The target is a DUF2711 family protein from Bacillaceae.

Target sequence: MKKQIKQKGESLMLDYIWLDDNSPILDQLPHNFTSAAILLHPFVQMPMGWGQNKRENEHIYPTDEEILKYGKPVSWDAIINKSKLSTYEELAVALKTSIAALRREYAREDLADKLKSSMESDLYYLDEDFPTVFLVNDLLNLLSSKGAKKLSYSDPILDKRGNIELKNLNALGVSELSLKEVMITDENMDFSFMNVYDSFITIIMAKGNDINNIVSSINLEAIVCSKNTYINWYSKA

Starting nanobody, numbered sequentially along the chain: QVQLQESGGGLVQAGGSLRLSCAASGSVTSNDIMGWYRQAPGKQREFVAISKGRQTRYAGSVKGRFTISRDNAKNTVYLQMNSLEPEDTAVYYCNVRIGDDTYWGQGTQVTVSA

Computed backbone of the complex, before any changes:
Amino acid sequence: MKKQIKQKGESLMLDYIWLDDNSPILDQLPHNFTSAAILLHPFVQMPMGWGQNKRENEHIYPTDEEILKYGKPVSWDAIINKSKLSTYEELAVALKTSIAALRREYAREDLADKLKSSMESDLYYLDEDFPTVFLVNDLLNLLSSKGAKKLSYSDPILDKRGNIELKNLNALGVSELSLKEVMITDENMDFSFMNVYDSFITIIMAKGNDINNIVSSINLEAIVCSKNTYINWYSKA
Amino acid sequence: QVQLQESGGGLVQAGGSLRLSCAASGSVTSNDIMGWYRQAPGKQREFVAISKGRQTRYAGSVKGRFTISRDNAKNTVYLQMNSLEPEDTAVYYCNVRIGDDTYWGQGTQVTVSA
């Protein structure tokens, strides 16, 4: 199905793409985006003693402001290396199992347990929907470095769309644009990213074959999409 | 035009269950978005659950307790509400989105007593 481009206000707009598992990711993108990658949301390491220093009645999970100020990103590779998990696919299944995002016949409690037992003090799970704030920061800096001035956004849950100038947006503000999922596109439609519900990933898409250069230049942990890459990339079927 | 008729609301004790139904008239396909929103007194309307094809989304506050489902032959969306809490008390609204068009039901009251 060909994706429509809608003009709204002063900028072109793309609607959030409801990716299904019936065709490859690349076949579901607007025709101007011919390359894509699955970005893996990093885990968060807080300073030693972070959880112990919280007062009893405060929320233990750090805020995005605290993460950005005091935290460090932890890659999926690093988690795999310290756990008994073996692959990105196993980690994805472990994460999705831990939030009951897989039907019972596909859930792997053994993998979720391996992940849980590898979680040290002050190492925090990533959010299942929103990208870890470090990744958001990297993506906004990427847009800025490519000369973007205006962005459009689309929230599929609230059916909300708008435009915002990049200079008025930071990583903390992106979560305010949407309830759970957002697609963000530069005004020239050269580049877009969108997070995916209950998936721990963000899809990044670009014109031509620019994705490989993007992923390598800012050292993003990613699975570059091929013609055979589906949104349920972590499953065998 | 699409018309929506909600049913299934009522009074229930905490821990109980209710099943809401919303029947849609007109041309609604399985790939159109159908969903449920709710509004408690003095609060803004909030998202509960939506369905598009085989995909579903849930608000965090209802995940694991509520289940959205569809009967495409009847053009009907359901909300199975289990383990109800007093905080679930609200008017529940059916919502259908077809392209750029949005349709709302009249709402059905759900009241959960302690």

The structures and all effects on binding described here are computed predictions, not measurements.

The first mutant is K52D, in the binder's CDR2, where the lysine rests against the target's W18. The predicted interaction suffers badly, and no reliable binding pose emerges. A long, positive side chain suits a tryptophan ring, and a short, negative aspartate is probably a poor substitute.

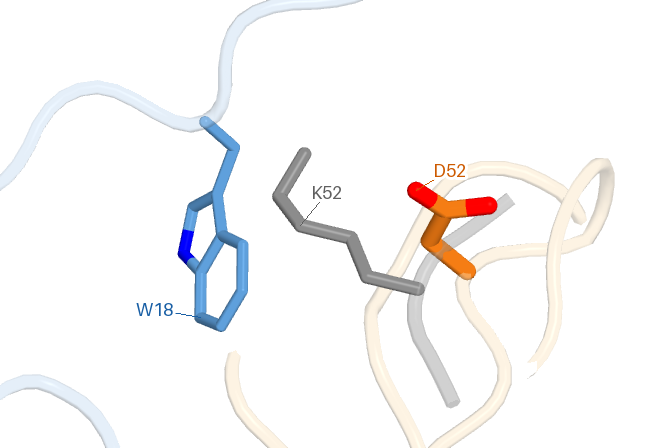
K52D beside the target's W18, with the old side chain gray, the new one orange and target residues blue. Dashes in these pictures mark polar contacts in a single prediction; only those that persist from model to model count as bonds in the text.

Next comes I33F/R57I/R97F/D100A. The binder's I33 touches target W18, while R57 lies against target W18, I157 and Y197 and forms a salt bridge with E181. In CDR3, R97 hydrogen bonds to the target backbone at P156 and I157 and pairs with D159, and D100 pairs with target K6. With these mutations, the modelled hold loosens sharply, leaving no dependable pose. Removing three salt bridges could explain it, though no single mutation can be blamed.

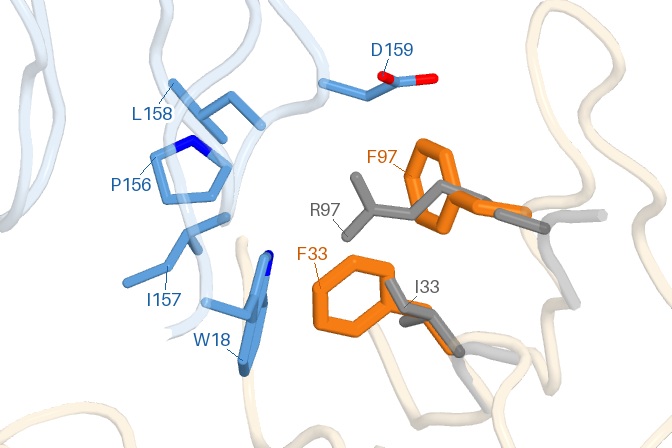
R97F and I33F laid onto the parent's pose, near target W18 and P156 to D159.

I33L/R57T/Y58R revisits two of those positions and adds the binder's Y58, whose backbone hydrogen bonds to target Y197. Its predicted binding is judged far worse than that of the parent sequence. The nanobody docks differently: L33 still meets target W18, but T57 contacts target Y197 and D198, and R58 bonds to the backbone of target I99. Losing the arginine's salt bridge to target E181 may help unseat it.

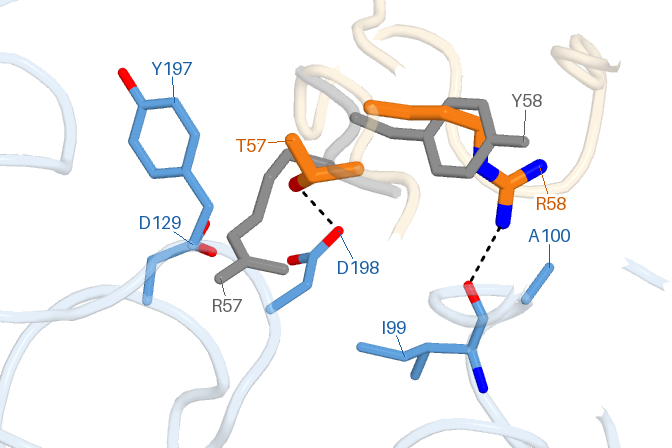
R57T and Y58R, with the old binder laid onto the new pose, near target I99, Y197 and D198.

I33L/I50P/R97S changes two isoleucines that touch target W18, with I50 also reaching I157, and the arginine that grips the target's P156 to D159 stretch. The expectation is that it greatly weakens binding, and no convincing pose is found. Proline may distort the binder's strand, and serine is probably too short to replace the arginine's bonds.

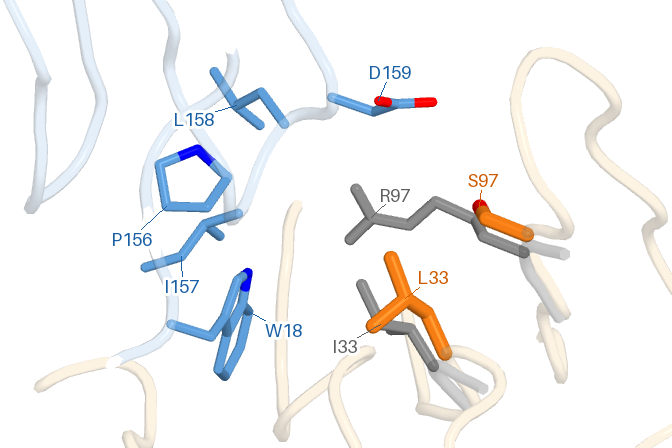
R97S and I33L laid onto the parent's pose, near target W18 and P156 to D159.

In I33V/R54S/D100R, the binder's I33 starts against target W18, R54 has no consistent partner, and D100 pairs with target K6. The predicted interaction benefits, and this becomes the parent sequence. V33 only grazes W18, and S54 stays uninvolved. R100 forms a salt bridge with target D15, bonds to the backbone of M13 and lies against R161, despite their shared charge. These new contacts are a plausible source of the gain, although the three mutations arrive together.

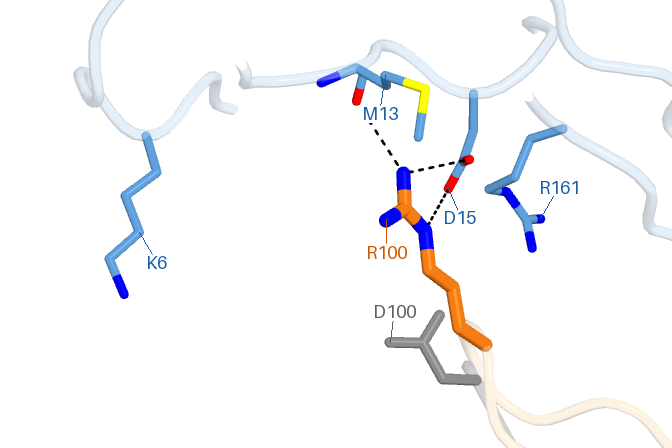
D100R with target K6, M13, D15 and R161.

K52E/R57N/Y58I/A59G reworks CDR2, where K52 touches target W18, R57 spans target W18, I157, E181 and Y197, Y58 bonds to Y197, and A59 brushes target K180. The computed hold becomes much looser, with no trustworthy pose. An acid at position 52 echoes K52D, but the other changes could contribute too.

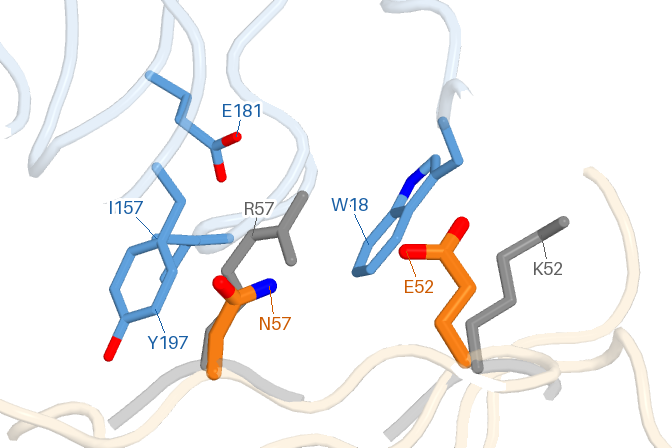
R57N and K52E laid onto the parent's pose, near target W18, I157, E181 and Y197.

R97M changes a single arginine, which in the current parent bonds to the backbone of target P156 and rests on D159. Its modelled binding comes out far worse. Methionine still touches D159, but the hydrogen bond disappears and the binder shifts. A long side chain alone seems insufficient without arginine's polar, charged tip.

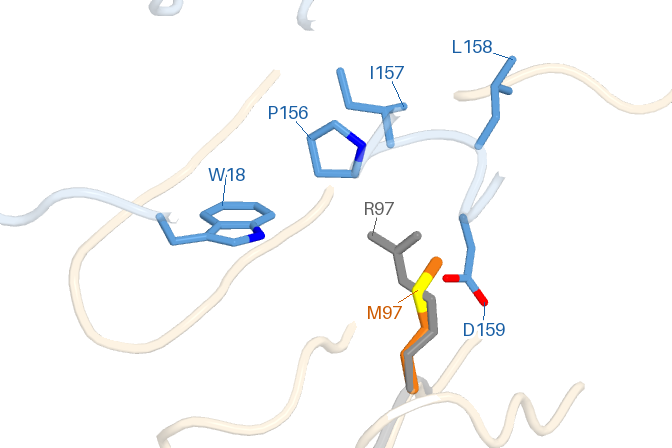
R97M with target W18 and P156 to D159.

Y58M replaces the tyrosine whose backbone bonds to target Y197. The prediction is that it weakens binding considerably. The binder moves, M58 has no lasting target contact, and the binder's T102 loses a hydrogen bond to target D159. Methionine has the same backbone atoms, so the ring may act indirectly, holding this part of the nanobody in position.

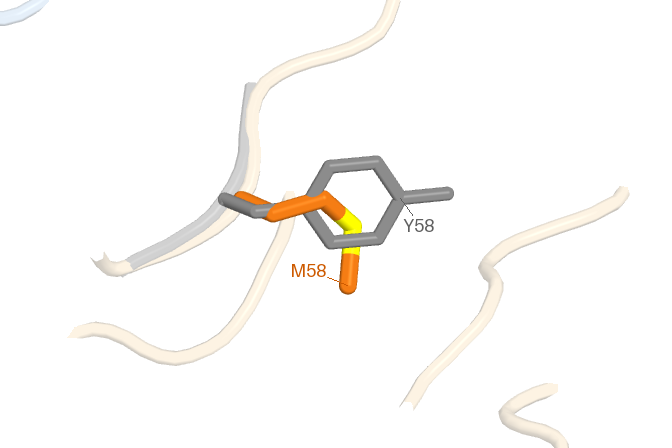
Y58M, with the old binder laid onto the new pose and no target residue close enough to draw.

K52R/Y58F/R100H/T102S alters both loops. The binder's K52 touches target W18, Y58 bonds to target Y197, R100 contacts target M13, D15 and R161, and T102 bonds to target D159. The computed interaction benefits, and all four mutations carry forward. R52 and F58 preserve the old contacts, so the tyrosine's hydroxyl looks dispensable. S102 lets go of D159, but H100 hydrogen bonds to target D15, D159 and R161 and nestles against the last two. Histidine can donate and accept hydrogen bonds and is usually neutral, which may suit this patch of mixed charge, though its share of the gain is not isolated.

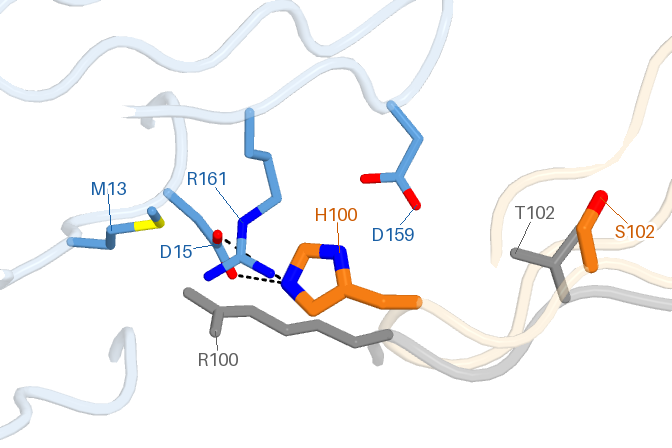
R100H and T102S with target M13, D15, D159 and R161.

R57Y puts an aromatic ring in place of the arginine that touches target W18, I157 and Y197 and pairs with E181. With R57Y, the predicted hold loosens drastically, and no credible pose remains. Tyrosine might seem at home among aromatic neighbors, but it cannot form the salt bridge and may be too rigid to fit between them.

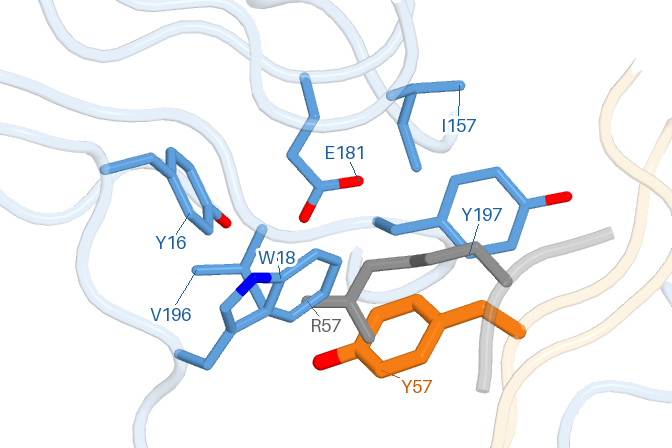
R57Y among target residues including W18, I157, E181 and Y197.

I50L swaps the isoleucine lying on target W18 and I157 for its isomer. Its predicted binding is judged better, making it the new parent sequence. Leucine keeps both contacts, while the binder's Y37 gains one with target L158 and its Q55 slips off W18. Moving the side chain's branch point probably lets the hydrophobic surfaces settle together more comfortably.

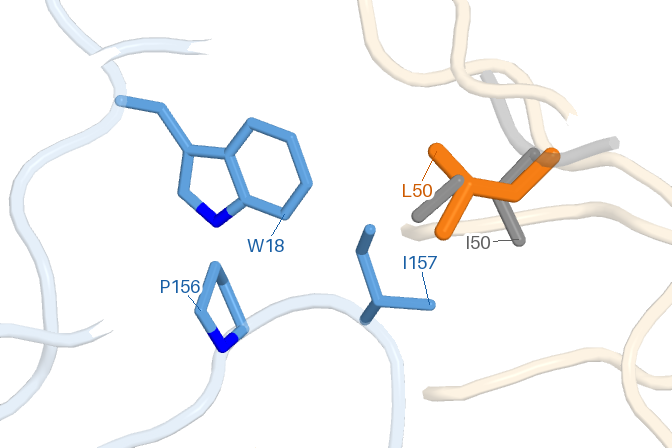
I50L with target W18, P156 and I157.

R52K restores the original lysine where the binder's arginine rests on target W18. The expectation is that binding stays about the same, so the parent keeps R52. Lysine makes the same contact, suggesting that either long, positive side chain serves.

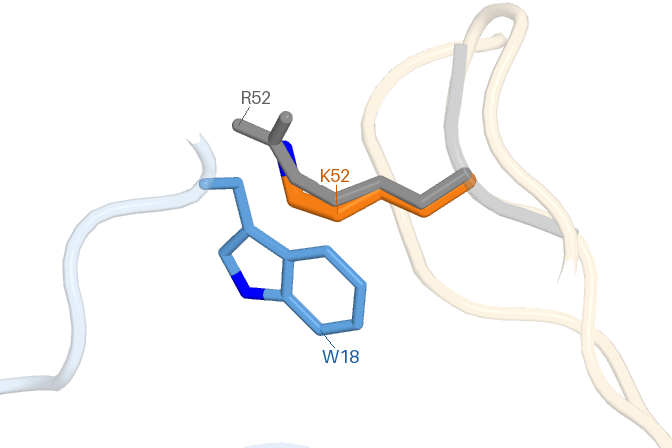
R52K beside target W18.

L50Y/R52K/R97K/H100E changes both L50 and R52 on target W18, along with R97, bonded to the target backbone at P156 and I157, and H100, bonded to target D15, D159 and R161. The modelled interaction suffers heavily, and no reliable pose appears. R52K was harmless alone, which points to the others. Tyrosine may crowd the interface, lysine offers fewer hydrogen bonds than arginine, and glutamate would face two target aspartates.

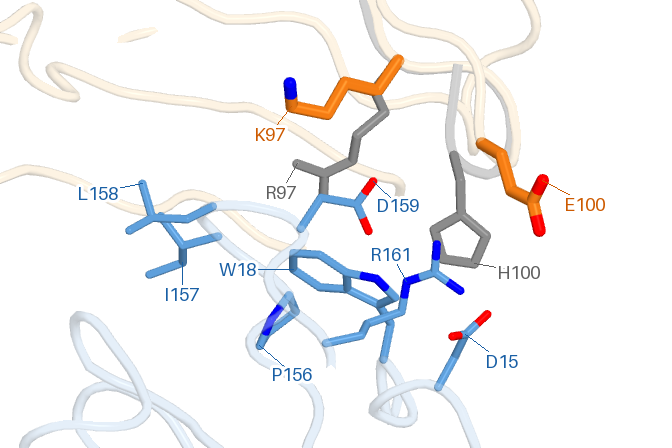
H100E and R97K laid onto the parent's pose, near target D15, W18, P156 to D159 and R161.

T56I/R57P/R97N replaces a threonine that only skims target Y197, plus the arginines that reach target E181 and the P156 to D159 stretch. The predicted hold is much looser, without a convincing pose. Each arginine has already proved costly to replace alone, so their loss is the likely cause.

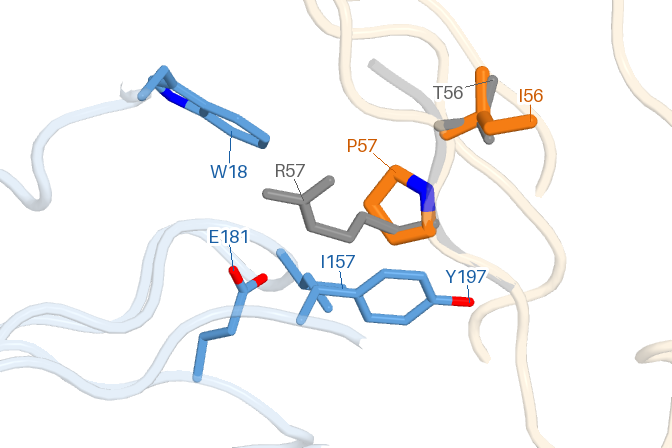
R57P and T56I laid onto the parent's pose, near target W18, I157, E181 and Y197.

In R52K/T56I/F58Y/H100D, the binder's R52 starts on target W18, T56 and F58 at target Y197, and H100 among target D15, D159 and R161. Its computed binding is judged far worse, and the parent stands. The three CDR2 positions keep their contacts, but D100 trades histidine's hydrogen bonds for salt bridges to target K6 and K8 and sits near the like-charged D15. The binder's Y37 also loses target L158. Position 100 is the main suspect, suggesting that added salt bridges need not make up for a well-placed hydrogen bond network.

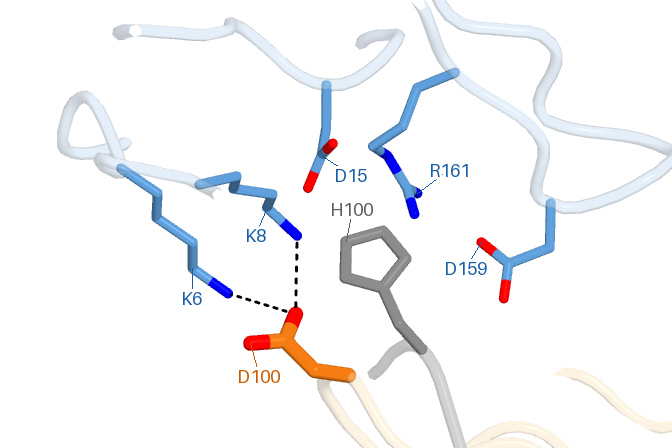
H100D with target K6, K8, D15, D159 and R161.

The best design overall is the parent established by I50L. It carries I33V/I50L/K52R/R54S/Y58F/D100H/T102S, has a confidently modelled interface, and is predicted to bind far better than the starting nanobody.

Final sequence: QVQLQESGGGLVQAGGSLRLSCAASGSVTSNDVMGWYRQAPGKQREFVALSRGSQTRFAGSVKGRFTISRDNAKNTVYLQMNSLEPEDTAVYYCNVRIGHDSYWGQGTQVTVSA

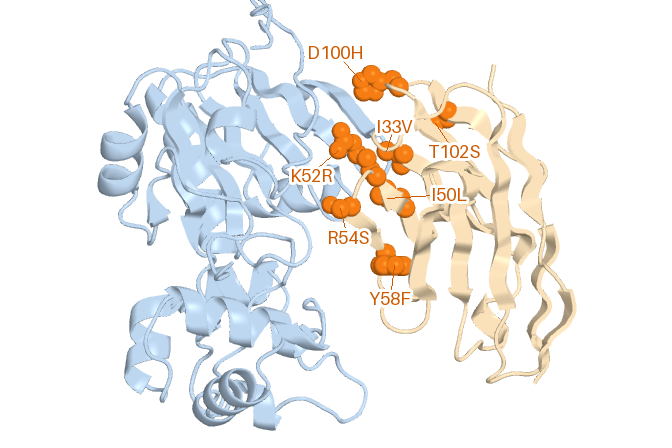
The final complex, with the target pale blue, the binder pale orange and side chains that differ from the start as orange spheres.

The predictions favor a binder that covers the target's W18 and I157 with hydrophobic side chains and meets the surrounding charges with suitable partners. On the binder, that means leucine at 50, arginine or lysine at 52, and an aromatic ring at 58. Arginine is favored at 57, to pair with target E181, and at 97, to bond to the target backbone at P156 and I157. Histidine at 100 appears to suit target D15, D159 and R161, although it was never tested alone. Binder residues that were never varied complete the interface: Y37 on target L158, F47 on target I157 and L179, Q55 bonded to the backbone of target L19, and K63 paired with target E128 and D198. The predictions argue against replacing R57 or R97, giving up the ring at 58, or putting an acid at 52 and, less certainly, at 100.